Editing a minibinder against a YdeI/OmpD-associated family protein

The target, a YdeI/OmpD-associated family protein from Bacteroidota: MIVDKGKQQVEKLPKNKGGYFYLTVDAAIVEKLPEKKKTRLICTLDDKLVLRCGLNHMGNGNYFIIISGKHMKTLNREPGNIVQYTIETDPDPLGVEIPEVLEALLAQDDEAKKRFDAFTPGKKRTLIYSIARIKDIDKQVQTAISILNGTHSLYKR

The starting binder, 78 residues long: MNIVDRVILRLWKKFEGSDDESWDILAQFVKNLGEGVEEVEESGVDEEVEEEKIEEIIENGLALPRWQLEMLEKARRQ

The predicted pose of the binder on its target:
């Protein structure tokens, strides 16, 4: 379901707030969302780049969506440039694709499955993002198991 | 293990015991951290120099999570 559509300048946060590129989402729009600030979203930029994303609080009561430097390069845009955007709710409450390797692990290992299911959505997303970039399948599996078993502190204190 | 992996694992330890909103703030940082680093092969770089790089990435990268966590705490105080 589309919840906002328009044109907006892409801005950049100051360095002391991370320096990320962003689009603002008005508080009035967020208040109408099914999970409010926790609602997972799909943002389409310039009718060609699709982002699955969440909301961050801006401090002035509004919210924002982060746009990565890689995405800005793909869009051929710089801060201050106007982009066309469409924001809609993501039907998947997790809002992130589970890697195939992780799905296979969870299907075969009951203890890993129990631990993953006990994770809250934010922690699940953190796990998925932590491993999705790992190209070596065995390393991806090993990292996922370490995190799920609570041995992510592989370096003892 | 490359630098990004080391940063991520340290952050998992730092956020141990955190609530869901805190983890979700970390998730967005972790998502964007990987996109800022292209293919990286481990090199013969000194371990001490590499450790300084990791600490720098963490300190600079935590600005957004720190800001968002501070705002979350203020909202909860009512």
């Amino acid at each position: 379901m589309i919840v906002d559509k328009g044109k907006q300048q892409v801005e950049k946060l100051p360095k002391n707030k991370g320096g990320y590129f962003y689009l603002t989402v008005d508080a009035a729009i967020v208040e109408k969302l099914p999970e409010k600030k926790k609602t997972r979203l799909i943002c389409t930029l310039d009718d060609k780049l699709v982002l699955r994303c969440g909301l961050n609080h801006m401090g002035n009561g509004n919210y924002f969506i982060i746009i990565s430097g890689k995405h800005m390069k793909t869009l051929n845009r710089e801060p201050g440039n106007i982009v066309q955007y469409t924001i809609e709710t993501d039907p998947d409450p997790l809002g992130v694709e589970i890697p195939e390797v992780l799905e296979a692990l969870l299907a075969q290992d009951d203890e890993a499955k129990k631990r993953f299911d006990a994770f809250t959505p934010g922690k699940k997303r953190t796990l998925i993002y932590s491993i999705a970039r790992i190209k070596d399948i065995d390393k991806q599996v090993q990292t996922a198991i370490s995190i799920l078993n609570g041995t992510h502190s592989l370096y003892k204190r | 293990m490359n630098i990004v992996d080391r940063v991520i694992l340290r952050l998992w330890k730092k956020f141990e015991g955190s609530d869901d909103e805190s983890w979700d703030i970390l998730a967005q940082f972790v998502k964007n951290l990987g996109e800022g680093v292209e293919e990286v092969e481990e090199s013969g770089v000194d371990e001490e120099v590499e450790e300084e790089k990791i600490e720098e990435i963490i300190e600079n990268g935590l600005a957004l999570p720190r800001w968002q966590l501070e705002m979350l705490e203020k909202a909860r105080r009512q």

Binder helices 1 and 2 meet a largely helical target surface around Lys123, Thr126, Tyr129 and Ile147, bordered by basic residues. Binder helix 3 lies against the target loops bearing Lys17 and His57. The structures are computed, and every statement about binding is a prediction from them rather than a measurement. Each design edits the running best, initially the starting binder, and is compared with it.

1. Changing tryptophan 23 to glycine and leucine 64 to methionine sharply decreases predicted affinity. Trp23 lies across target Gly122, Lys123 and Thr126, whereas glycine keeps only the backbone hydrogen bond to Thr126. Met64 loses leucine's contact with target Tyr20, and the binder shifts. Lost packing and a more flexible helix are both plausible causes.

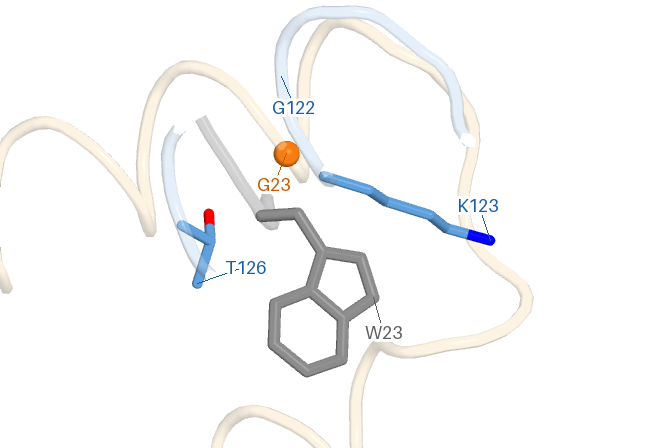
Tryptophan 23 to glycine beside target Gly122, Lys123 and Thr126, with the old side chain gray, the new residue orange and the target blue. Throughout, dashed lines are the polar contacts of just the one model drawn; the text counts only contacts that most of the models share.

2. Tryptophan 12 to isoleucine with tryptophan 23 to glutamine is predicted to destabilize the complex greatly. Trp12 nestles among target Phe119, Lys123, Thr126, Leu127, Ile147 and His152 and hydrogen-bonds to Ser130; isoleucine reaches only Thr126 and Ile147. Gln23 loses target Thr126. The smaller side chains apparently cannot cover what the indole rings do.

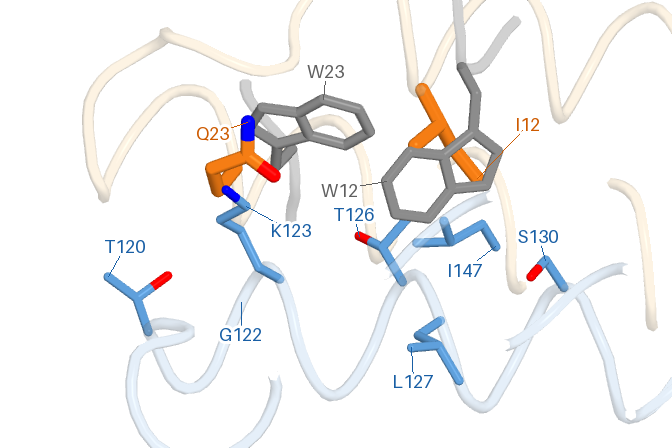
Tryptophan 12 to isoleucine and tryptophan 23 to glutamine, with target Lys123, Thr126 and Ile147.

3. With leucine 9 to tyrosine and glutamate 35 to aspartate, predicted binding is about unchanged. Tyr9 rests against target His152 and Tyr155, where leucine only grazes His152, but the shorter Asp35 loses the hydrogen bond to target Ser68. These effects may cancel, or both may be minor.

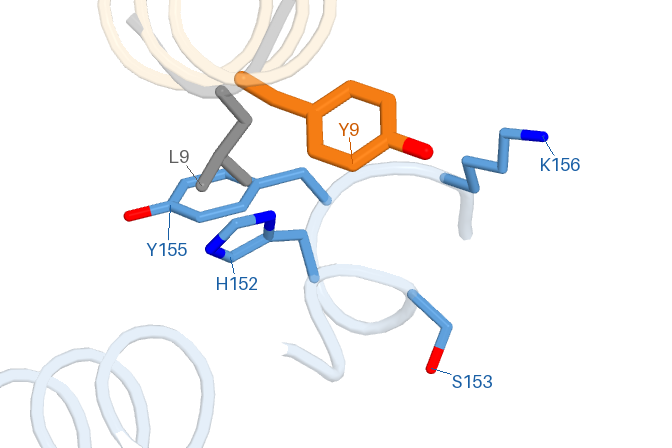
Leucine 9 to tyrosine near target His152 and Tyr155.

4. Alanine 27 to phenylalanine plus tryptophan 67 to tyrosine is computed to be unfavorable. Phe27 keeps alanine's neighbors but loses the backbone hydrogen bond to target Thr126. Trp67 spans target Leu13, Lys17, Met58 and Phe64, a mostly hydrophobic patch, while Tyr67 merely brushes Lys17. Either edit could be responsible.

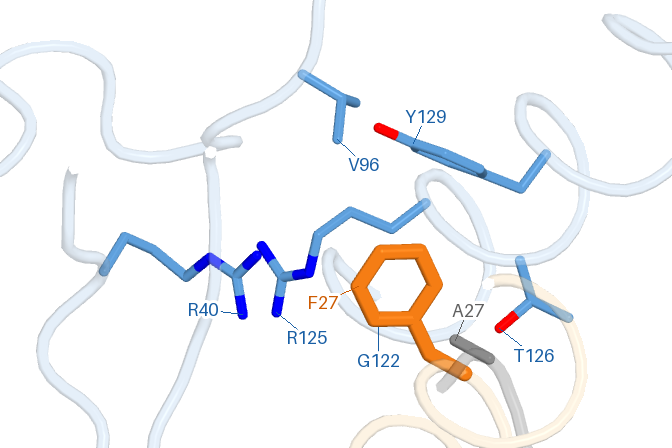
Alanine 27 to phenylalanine with target Arg125, Thr126 and Tyr129.

5. Editing isoleucine 8 to asparagine and tryptophan 12 to leucine is expected to hurt badly. Asn8 gives up most of the packing against target Ser130, and Leu12 retains only target Ile147 from the tryptophan's pocket. Together with design 2, this suggests that hydrophobicity alone is insufficient at position 12.

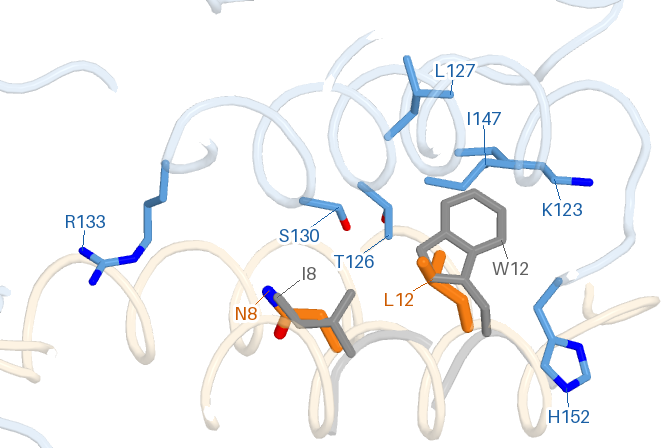
Isoleucine 8 to asparagine and tryptophan 12 to leucine, with target Thr126, Ser130 and Ile147.

6. Leucine 9 to methionine and glutamate 21 to methionine leave predicted affinity about the same. Met9 reaches target Ile147, while Met21 gives up the salt bridge to target Lys37. That bridge seems either dispensable or offset by the new packing.

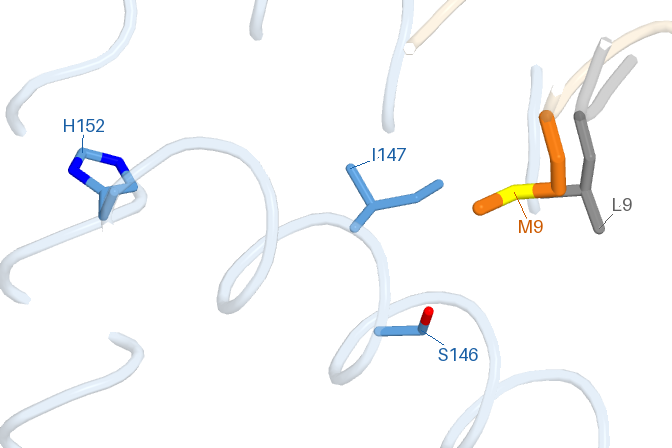
Leucine 9 to methionine beside target Ser146, Ile147 and His152.

7. With alanine 63 to isoleucine and methionine 71 to glutamate, predicted affinity increases. The larger Ile63 extends contact from target Lys17 to Asn16 and Gly18. Glu71 keeps target His57 and Gly59 but loses Met58, and binder Gln68 gains packing against target Asn56 and His57. A closer fit to these loops may explain the gain. Both edits enter the running best.

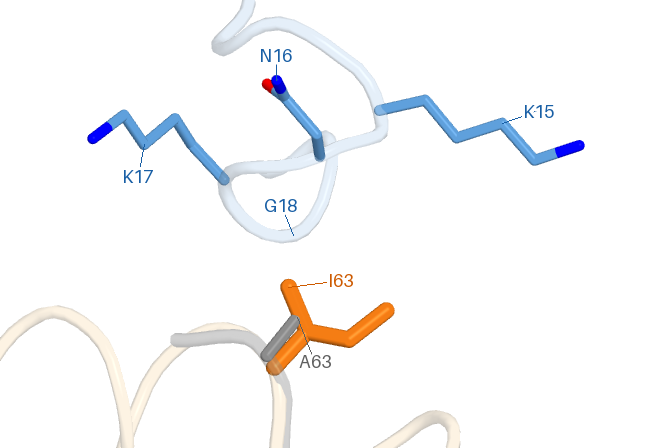
Alanine 63 to isoleucine along target Asn16, Lys17 and Gly18.

8. Asparagine 32 to tyrosine with tryptophan 67 to tyrosine is computed to be roughly neutral. Tyr32 keeps target Tyr20 and adds target Ile66, Ser68 and His71, while Tyr67 loses target Leu13 and Met58. The added ring at 32 may compensate for the smaller one at 67.

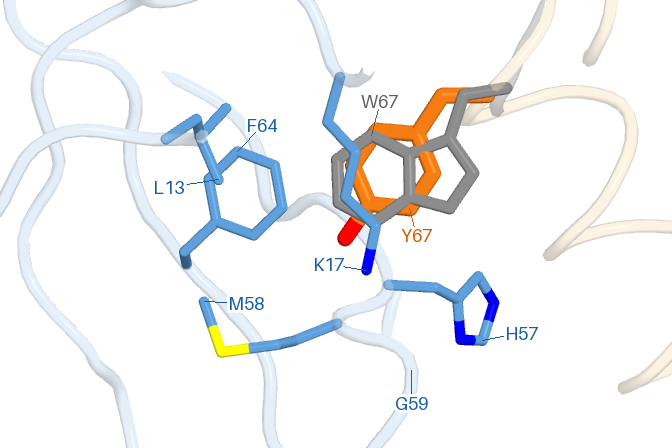
Tryptophan 67 to tyrosine with target Leu13, Lys17, Met58 and Phe64.

9. Leucine 9 to methionine and alanine 75 to glutamate are predicted to stabilize the complex. Leu9 already touches target Ile147 in the running best, as Met9 now does. Glu75 forms a salt bridge with target Lys37 where alanine has no lasting contact, making it the likelier contributor. Both edits carry forward.

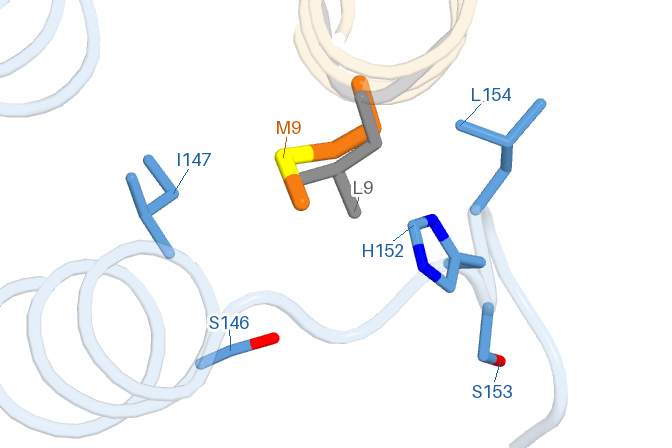
Leucine 9 to methionine near target Ile147, His152 and Leu154.

10. After changing asparagine 2 to serine and methionine 9 to phenylalanine, predicted binding is essentially unchanged. Either residue at position 2 only skims the target, and Phe9 trades target Ile147 for His152. Position 9 appears to accept various bulky side chains.

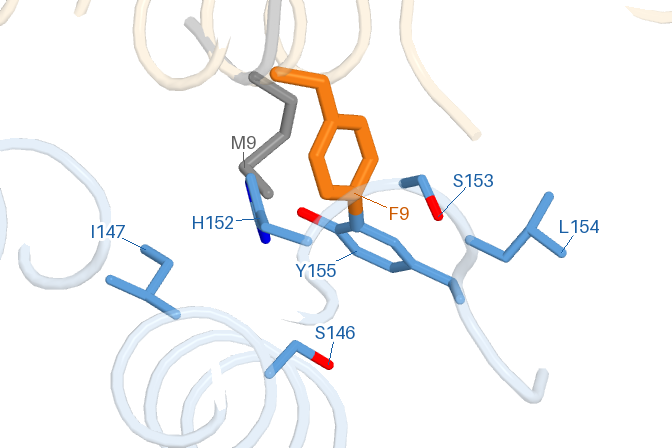
Methionine 9 to phenylalanine beside target Ile147 and His152.

11. Glutamate 21 to glycine plus aspartate 24 to leucine is computed to be highly unfavorable. In the running best, Glu21 pairs with target Lys37 and Lys38, and Asp24 with target Arg125. The variant cannot be placed reliably, so its contacts are unknown. Since design 6 tolerates losing Glu21, I suspect the loss of Asp24, glycine's tendency to loosen a helix, or both.

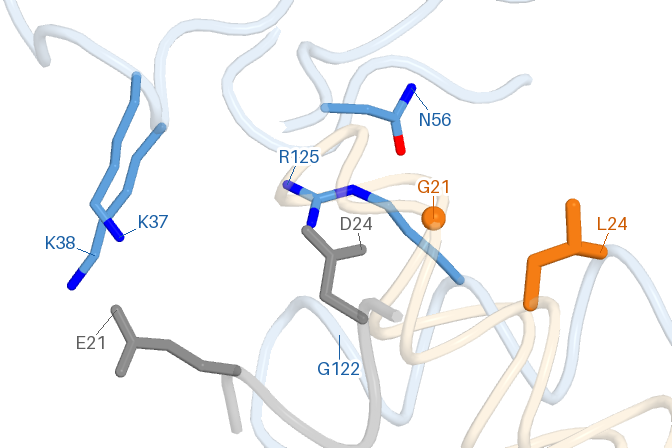
Glutamate 21 to glycine and aspartate 24 to leucine, overlaid on the earlier pose, with target Lys37, Lys38 and Arg125.

12. With phenylalanine 29 to alanine and glutamate 75 to leucine, predicted affinity decreases steeply. Leu75 cannot keep the salt bridge to target Lys37. Phe29 only grazes target Tyr20, but its ring may support the binder's own fold, so the bridge need not be the whole explanation.

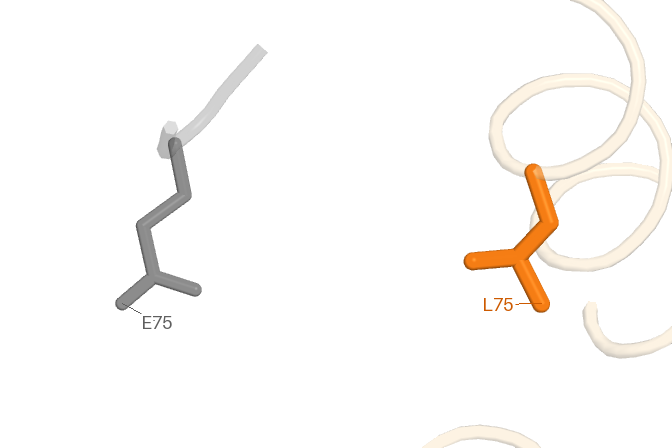
Glutamate 75 to leucine, with the old binder overlaid on the new pose and no target residue close enough to draw.

13. Valine 4 to glutamate and tryptophan 67 to phenylalanine reduce predicted binding. Glu4 adds a salt bridge to target Arg133, but Phe67 loses target Leu13, Met58 and Phe64, keeping just Lys17. The lost hydrophobic coverage probably outweighs the new charge pair.

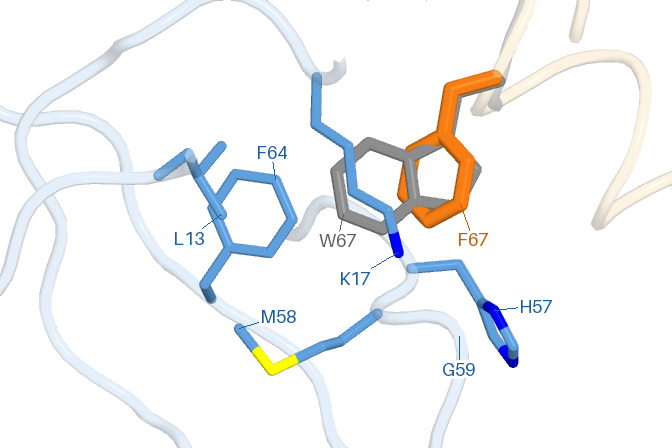
Tryptophan 67 to phenylalanine with target Leu13, Lys17, Met58 and Phe64.

14. Arginine 10 to serine and lysine 13 to glutamate greatly improve predicted binding. The contacts do not explain this: old and new residues at most brush target His152 or Leu154, and some contacts elsewhere disappear. One possibility is that a more negative binder better suits this basic site. Both edits join the running best.

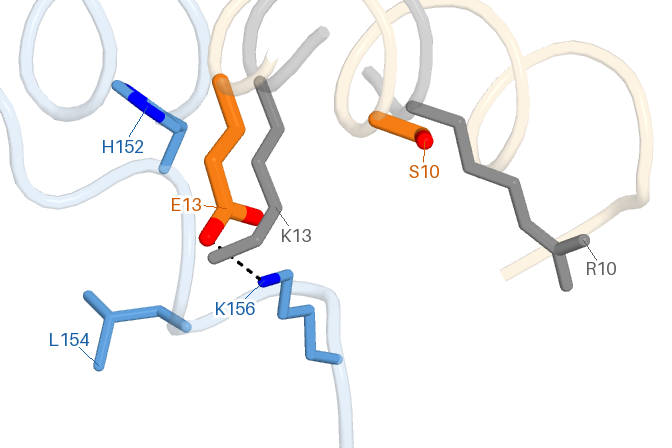
Arginine 10 to serine and lysine 13 to glutamate near target His152, Leu154 and Lys156.

15. Changing aspartate 20 to threonine and glutamine 28 to phenylalanine is predicted to destabilize the complex strongly. Asp20 hydrogen-bonds to target Thr120 and the Gly122 backbone at the start of a helix, a natural place for a carboxylate. Thr20 makes neither bond, and the contact Phe28 adds with target Tyr20 apparently cannot compensate.

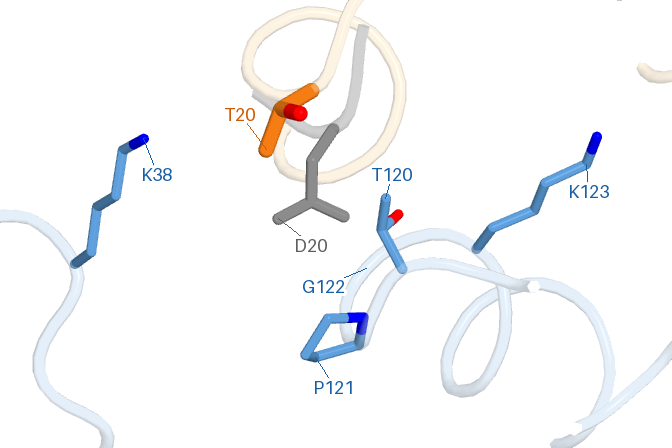
Aspartate 20 to threonine beside target Thr120, Pro121 and Gly122.

16. Methionine 9 to phenylalanine with lysine 31 to methionine is expected to hurt substantially. Phe9 keeps target Ile147 and adds Thr143 and His152. Met31 still lies against target Tyr129 but lacks lysine's hydrogen bond to the target Arg52 backbone. Because design 10 tolerates Phe9, losing that amine is the likelier cause.

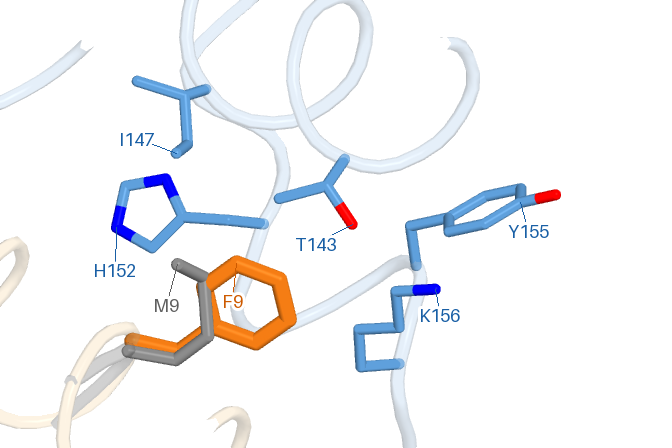
Methionine 9 to phenylalanine with target Thr143, Ile147 and His152.

17. With aspartate 20 to methionine and glutamate 39 to threonine, predicted binding is much reduced. Met20 touches target Thr120 without aspartate's hydrogen bonds, and Thr39 loses a salt bridge to target Lys73. Both losses may count, though the parallel with design 15 points toward Asp20.

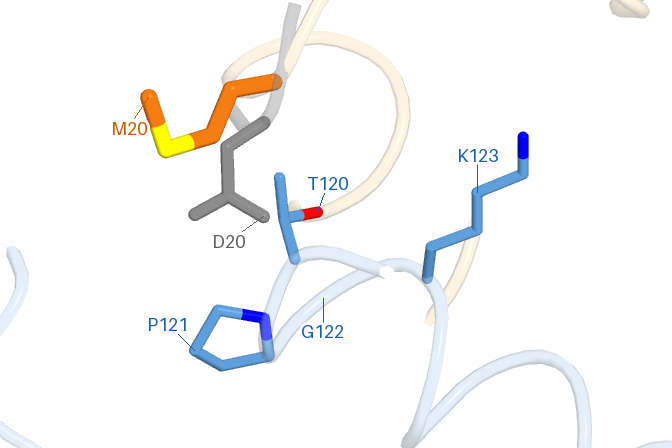
Aspartate 20 to methionine near target Thr120, Gly122 and Lys123.

The best overall is design 14, with a confidently modeled interface and predicted binding far better than the start. It carries Met9, Ser10, Glu13, Ile63, Glu71 and Glu75.

Its sequence: MNIVDRVIMSLWEKFEGSDDESWDILAQFVKNLGEGVEEVEESGVDEEVEEEKIEEIIENGLILPRWQLEELEKERRQ

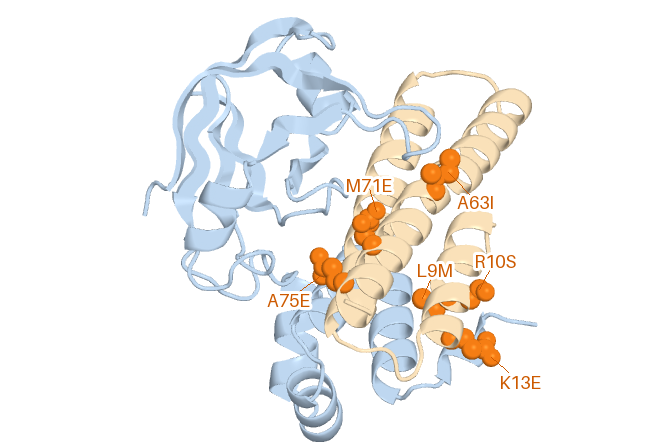
The final complex, with the target pale blue, the binder pale orange and side chains that differ from the start as orange spheres.

So what does this target want? Edits come in pairs, so preferences at single positions are inferences. The predictions favor tryptophan at binder positions 12 and 23, around target Thr126, and at 67, over target Leu13, Met58 and Phe64. They also favor specific polar partners: Asp20 for target Thr120 and Gly122, Asp24 for target Arg125, Lys31 for the target Arg52 backbone, and Glu75 for target Lys37. Ile63 with Glu71 is favored along the loops, as is Ser10 with Glu13 in place of basic residues on helix 1. Position 9 appears permissive.

The predictions argue against shrinking the tryptophans, putting glycine in helix 2, or trading the polar groups at 20, 24, 31 and 75 for hydrophobic ones.